Side-chain chemistry of a minibinder against Corynebacterium peptidase M23

The site on Corynebacterium peptidase M23 posed a problem of mixed chemistry. Its strands, helices and loops set greasy side chains among polar and charged ones, and a binder covering such a surface has to displace water without leaving buried polar groups short of partners.

The target sequence was: MITFDEAVEKVFHHRGPLAGAAETETHWLFSASRPDNSIGPTLVNRETGEIEQYDTNPKNWRPVLKQFRAQEPKQMPIPEEFYEEPEHIKAP

The starting minibinder, 90 residues long, was: QKQQRRSRKQPKLTKKQLKKRLKKIKKQLKKLKKGNPPVSQVVDELSARELVGVVVRFITKLGIFGLNPEEAEDIAEELHDVVEDEEEQQ

Backbone model:
Amino acid sequence: MITFDEAVEKVFHHRGPLAGAAETETHWLFSASRPDNSIGPTLVNRETGEIEQYDTNPKNWRPVLKQFRAQEPKQMPIPEEFYEEPEHIKAP
Amino acid sequence: QKQQRRSRKQPKLTKKQLKKRLKKIKKQLKKLKKGNPPVSQVVDELSARELVGVVVRFITKLGIFGLNPEEAEDIAEELHDVVEDEEEQQ
């Protein structure tokens, strides 16, 4: 089991700057600040500390995000050193 | 347009802003389904691959806010089908 701060650091090294996060009993879900059109949702398992990286195919991640939402996620602030404001929709 | 400034607070999207973005994505999807025109001649339009990325990032954001993204997920499936069809034709 790892802390949120440890997970943020791991995901930062994996995806770069972060724009948002939410916490459930079992997982964290992260939003990256910089877009990559070939990469899907990024989660961290709180028990194992492992990053669970999906591609963009909804068949692979739709059930995962449904379970995440069912656990009533709570927003978590990203520490300032790992945060970057997300790009606007019309920027790539 | 939001100014590029450092902030102590993390920005929040409102439900109204999210619905506005979803409406724009639906419009682009309809254009892609009708004829899949070459994007090279329409500078302001996004390709199917780019739209998948936008929608998936949007769905991730909705998940962070605990909002139900079912409508956006349906659109993402339709867009991903377009991407797969385009890749098969190559």

All structures and binding effects described here were computed, and only experiment could confirm them. In each round a script made substitutions in the incumbent, the best design up to that point, and the variant was compared with it.

In round 1, with Arg49→Tyr and Asn68→Asp, predicted binding weakened sharply. Binder Arg49, on helix 3, had lain against target Asn37 and hydrogen-bonded to its backbone and to target Thr56, whereas the binder's loop residue Asn68 only grazed target Arg69. The variant could not be placed reliably. Losing the arginine's bonds seemed the likelier cause, though this pair alone could not establish it.

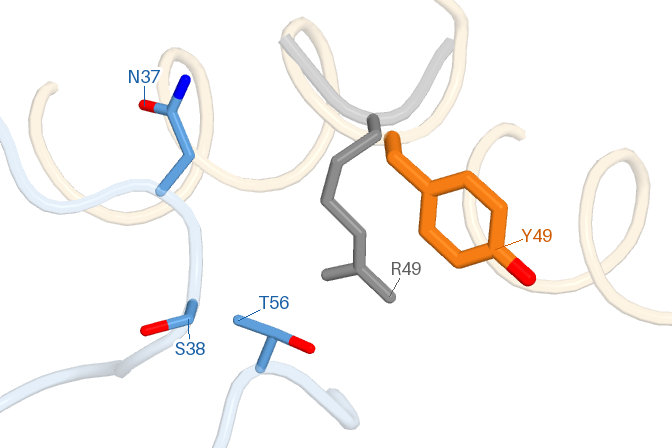
Arg49→Tyr is shown with the old side chain gray, the new one orange, and target Asn37, Ser38 and Thr56 blue. These views use one predicted model apiece and draw its polar contacts as dashes; the text goes by what most predictions agree on, which may be fewer bonds.

In round 2, Glu70→Tyr and Glu73→Gln were predicted to render the binder far less potent at binding than the incumbent. Both sat on helix 4, where Glu70 had merely brushed target Arg62, but Glu73 had rested on target Trp61 and formed salt bridges with Arg62 and Arg69. No dependable pose emerged, perhaps because negative charge had been withdrawn from beside those arginines.

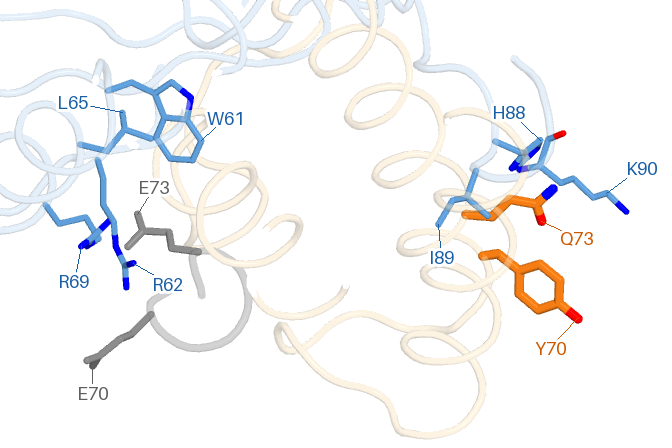
Glu70→Tyr and Glu73→Gln are overlaid on the earlier pose, near target Trp61, Arg62, Leu65 and Arg69.

Had round 3's Glu70→Gln been adopted, the target would have been held much more weakly, by prediction. Glutamine keeps roughly glutamate's shape without its charge, yet the complex no longer modelled convincingly. The marginal contact with target Arg62 hardly explained that, although longer-range electrostatic attraction might have.

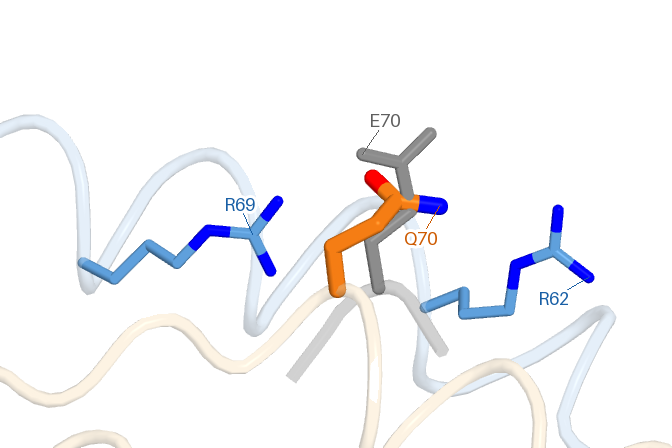
Glu70→Gln is shown with target Arg62 and Arg69.

In round 4, the Arg21→Met, Gly53→Leu and His80→Ser variant's computed grip was far looser than before. Binder Arg21, on helix 1, had no lasting contact, Gly53 on helix 3 skimmed target Asn37, and His80 on helix 4 leaned on target Asn57 and Pro58. Leucine may have crowded the target loop, or serine may have surrendered packing, but the effects were inseparable and the pose uncertain.

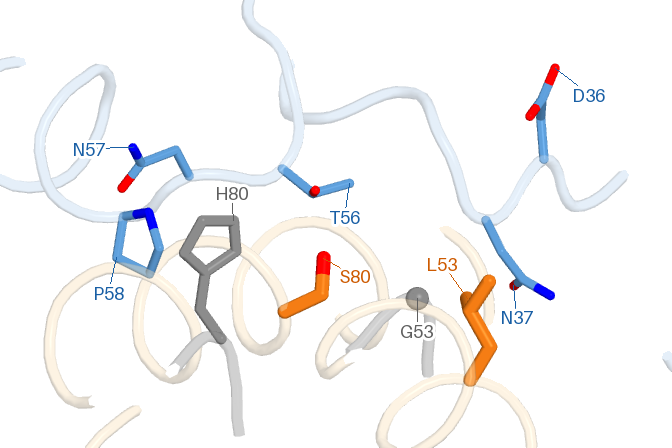
His80→Ser and Gly53→Leu are superimposed on the earlier pose, with target Asn37, Asn57 and Pro58.

All told, round 5's Asn68→Asp variant was predicted to bind about as well as the starting design, which remained the incumbent. The asparagine's faint touch on target Arg69 gave way to no persistent contact. This neutral result pointed to Arg49→Tyr as the main liability in round 1.

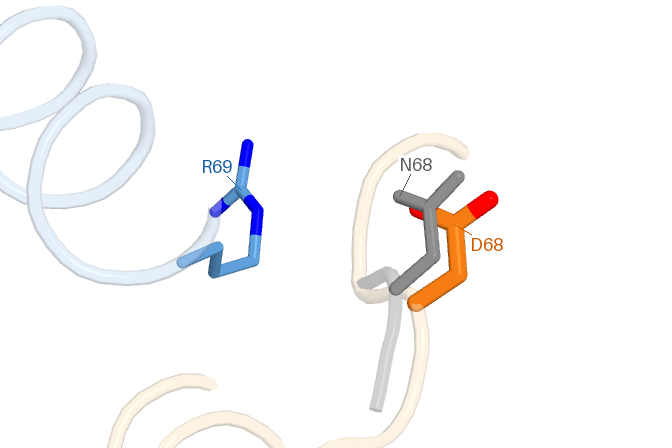
Asn68→Asp is shown with target Arg69.

Round 6 tried His80→Phe, which outperformed the incumbent in the predictions and was carried forward. The phenylalanine kept histidine's contacts with target Asn57 and Pro58 and also reached Thr56. A larger, less polar ring plausibly suited the proline's hydrocarbon face, enough to offset the loss of binder Arg49's hydrogen bond to the target Asn37 backbone.

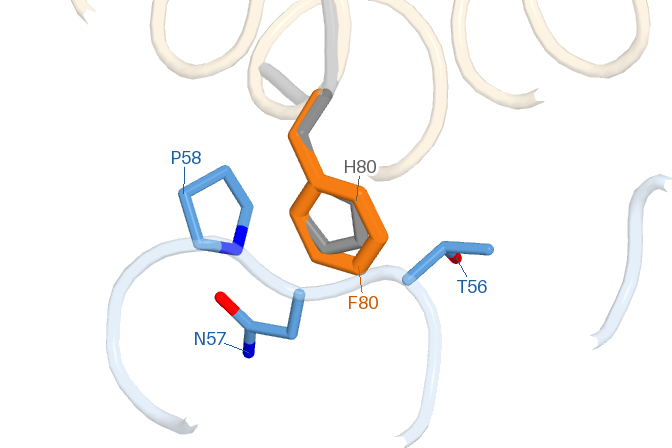
His80→Phe is shown with target Thr56, Asn57 and Pro58.

With Arg49→Tyr, Glu77→Tyr and Phe80→Val in round 7, modelled binding weakened severely. The set removed the arginine bonded to target Thr56, a helix 4 carboxylate paired with target Arg62, and the ring lying on target Pro58. No trustworthy pose remained, and any of these losses could have contributed.

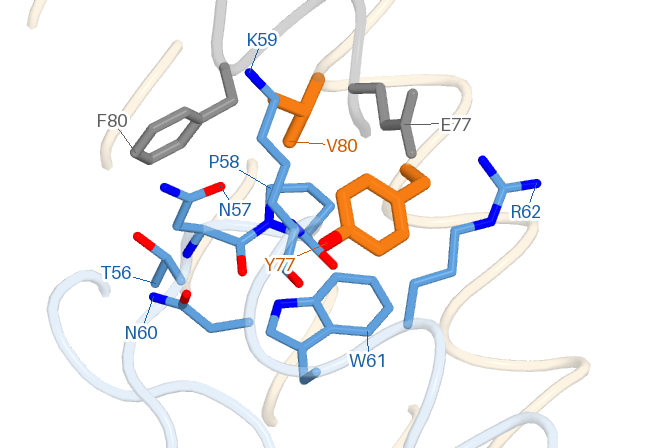
Glu77→Tyr and Phe80→Val are overlaid on the earlier pose, with target Thr56, Pro58, Trp61 and Arg62.

In round 8, Asp44→Glu and Ile64→Leu were expected to make a much less potent binder. Asp44, on binder helix 2, had no steady partner, but Ile64 on helix 3 had nestled against the target's strands at Gly20, Ala21, Ala22, Leu29 and Ser31. The variant's placement was unresolved. Since leucine is similarly greasy but branches differently, shape may have mattered here, although the accompanying substitution could not be excluded.

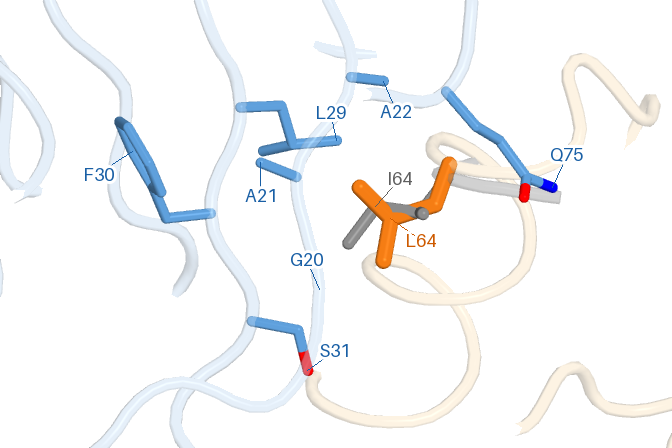
Ile64→Leu is shown with target Gly20, Ala21, Ala22, Leu29 and Ser31.

Had Glu73→Asp been adopted in round 9, the predicted hold on the target would have been far weaker. The glutamate had packed against target Trp61 and Arg62 while bridging to Arg62 and Arg69, and the aspartate yielded no credible complex. It kept the charge but was one methylene shorter, suggesting that this position needed reach.

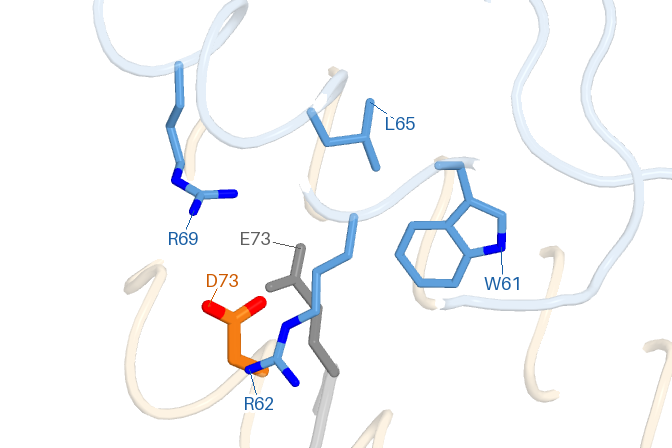
Glu73→Asp is superimposed on the earlier pose, with target Trp61, Arg62, Leu65 and Arg69.

In round 10, the Lys9→Tyr and Gln28→Ile variant's modelled grip was much looser than the incumbent's. Binder Lys9, in a loop, had scarcely reached target Tyr83, and Gln28 on helix 1 had no regular contact. The contacts did not explain why the variant lacked a reliable pose.

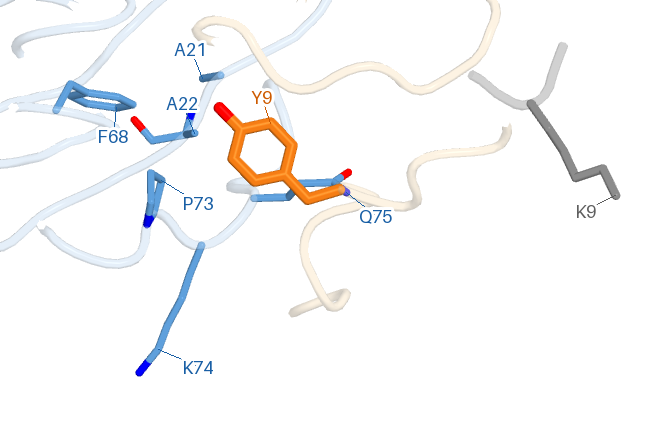
Lys9→Tyr is overlaid on the earlier pose, with target Phe68, Pro73, Lys74 and Gln75.

Overall, round 11's Asp74→Trp variant was computed to bind far more weakly. Asp74, on binder helix 4, had formed a salt bridge with target Arg62, which a bulky, neutral indole could not reproduce. With no convincing structure for the variant, lost charge and crowding were both plausible reasons.

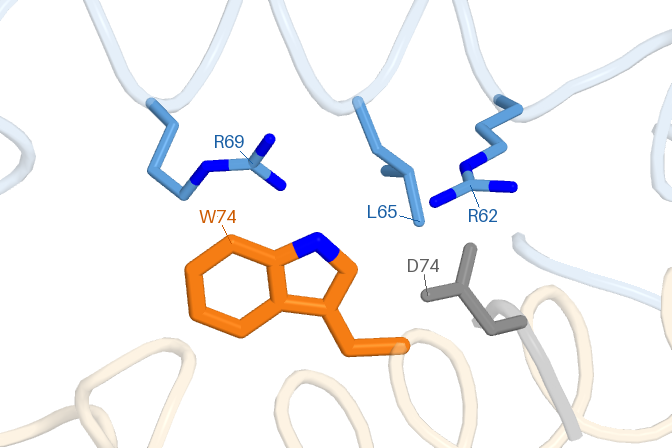
Asp74→Trp is laid over the earlier pose, with target Arg62, Leu65 and Arg69.

Round 12 tried Gly63→Val, which outranked the incumbent in predicted binding and replaced it. The glycine, on helix 3, had only skirted target Leu29, Phe68 and Pro73, whereas valine settled against target Leu29, Phe68 and Arg69. Filling this largely hydrophobic space apparently outweighed the loss of binder Glu73's salt bridge to target Arg69.

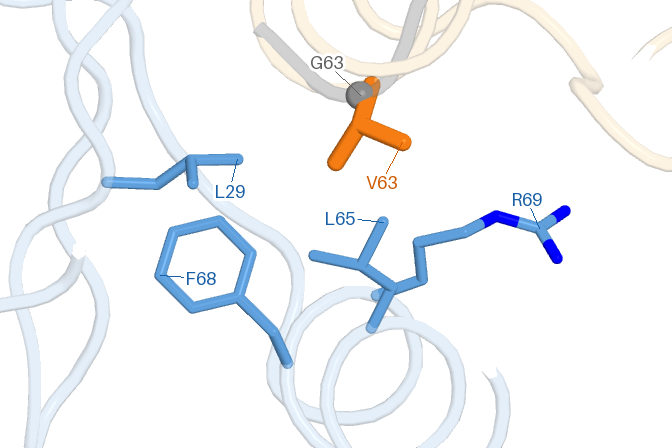
Gly63→Val is shown with target Leu29, Leu65, Phe68 and Arg69.

With Val39→Tyr, Val52→Leu and Arg57→Asn in round 13, predicted binding improved, and all three were kept. On helix 3, Asn57 preserved the packing on target Pro35 but exchanged arginine's hydrogen bond to target Asn37 for one to the Ala32 backbone, a natural partner for a short amide. Binder Leu52 lay on target Thr56 as valine had, and position 39 on helix 2 still made no steady contact. The pose also shifted: binder Gln10 gained target Ile78 and Tyr83, and binder Arg49 regained packing on target Asn37, while binder Glu77 lost packing on target Arg62. No single substitution could take the credit.

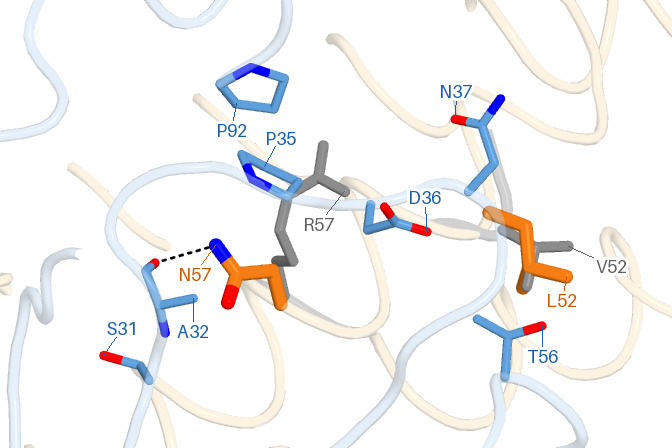
Arg57→Asn and Val52→Leu are shown with target Ala32, Pro35, Asn37 and Thr56.

In round 14, Glu77→Lys was predicted to leave the binder far less potent at binding. Glutamate had rested on target Pro58 and paired with Arg62, but lysine held neither, presumably because like charges repelled. The binder moved, and despite some new contacts elsewhere, its Val63 came away from target Leu29 and Phe68.

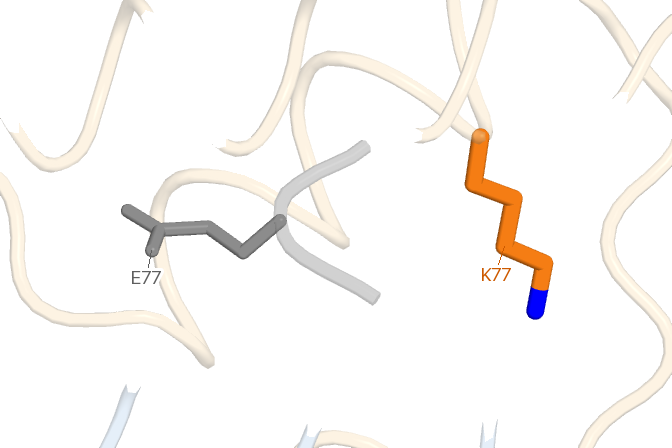
Glu77→Lys is shown with the old binder laid onto the new pose and no target residue near enough to draw.

Had round 15's Leu46→Ile, Leu51→Gly and Leu52→Arg been adopted, the computed hold would have been much weaker. Binder loop position 46 stayed unengaged, the previously contact-free position 51 now grazed target Asn37, and Arg52 still met target Thr56. The pose shifted, however, and binder Arg49 lost both target Asn37 and Thr56, a cost that fresh backbone hydrogen bonds evidently did not repay. Glycine may have loosened helix 3, or the new arginine may have disturbed its neighbour Arg49.

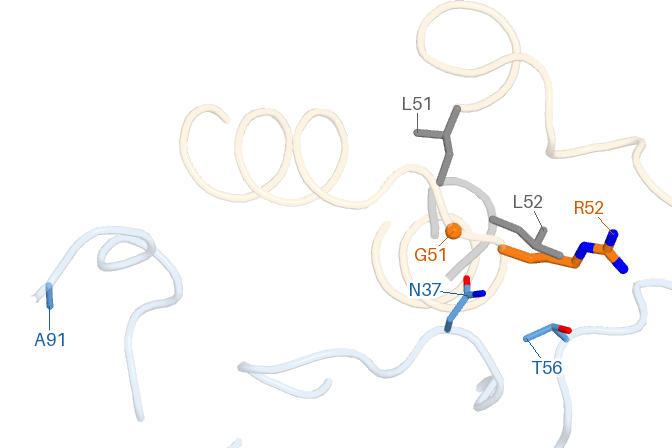
Leu52→Arg and Leu51→Gly are shown with target Asn37, Thr56 and Ala91.

In round 16, the Lys33→Met and Asn68→Asp variant's predicted grip was tighter than before, and both substitutions were retained. Position 33, on helix 1, had no stable contact in either form, but Asp68 turned a glancing approach to target Arg69 into a salt bridge. Binder Pro38 gained target Pro86, and binder Tyr39 and Val42 gained target Ile89, while the binder's Gln10 and Pro11 lost contacts. Because Asn68→Asp alone had been neutral in round 5, any benefit from it probably depended on the intervening substitutions or on Met33.

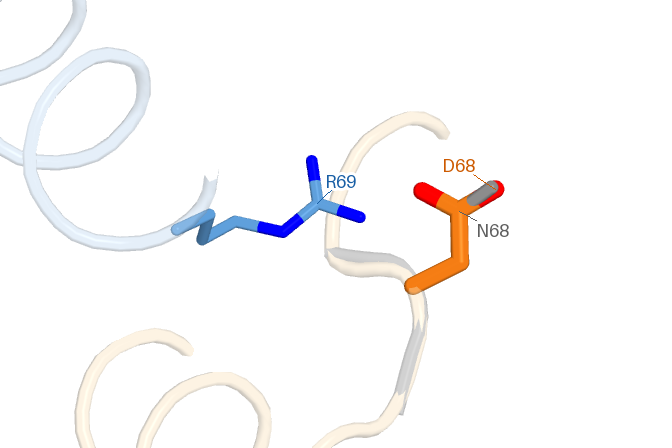
Asn68→Asp is shown beside target Arg69.

The best design overall combined Lys33→Met, Val39→Tyr, Val52→Leu, Arg57→Asn, Gly63→Val, Asn68→Asp and His80→Phe. Its interface was modelled with confidence, and its predicted binding was far better than the start's.

Its sequence was: QKQQRRSRKQPKLTKKQLKKRLKKIKKQLKKLMKGNPPYSQVVDELSARELLGVVVNFITKLVIFGLDPEEAEDIAEELFDVVEDEEEQQ

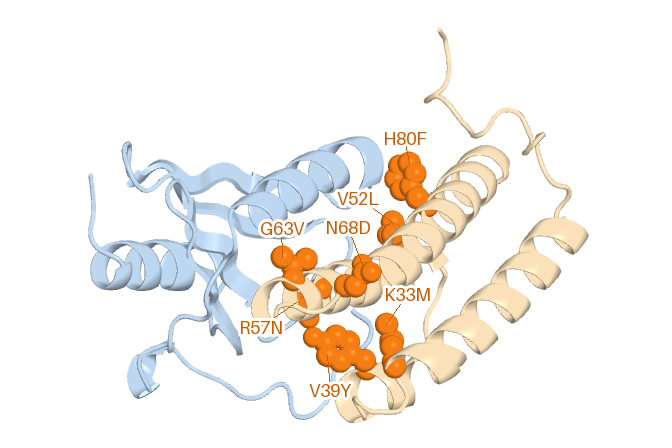
The whole final complex is shown with the target pale blue, the binder pale orange and the side chains that differ from the start as orange spheres.

The predictions favored a binder whose helix 3 laid closely fitting side chains on the target: Val56 and Ile59 on target Trp61, Thr60 and Ile64 on the strands, and Val63 against target Leu29 and Phe68. Beside these they favored hydrogen bonds from Arg49 to target Thr56 and, within a jointly tested set, from Asn57 to the target Ala32 backbone. Helix 4 did best with acidic Glu73, Asp74 and Glu77 around target Arg62, Glu70 nearby, and a phenyl ring at position 80 on target Pro58. A loop aspartate at 68 could pair with target Arg69 in a suitable background.

The predictions argued most directly against neutralizing or reversing helix 4's acidic face, or shortening Glu73. Less certainly, since the substitutions came in sets, they also disfavored tyrosine at binder position 49, glycine at 51, arginine at 52, leucine at 53 or 64, and small side chains at 80.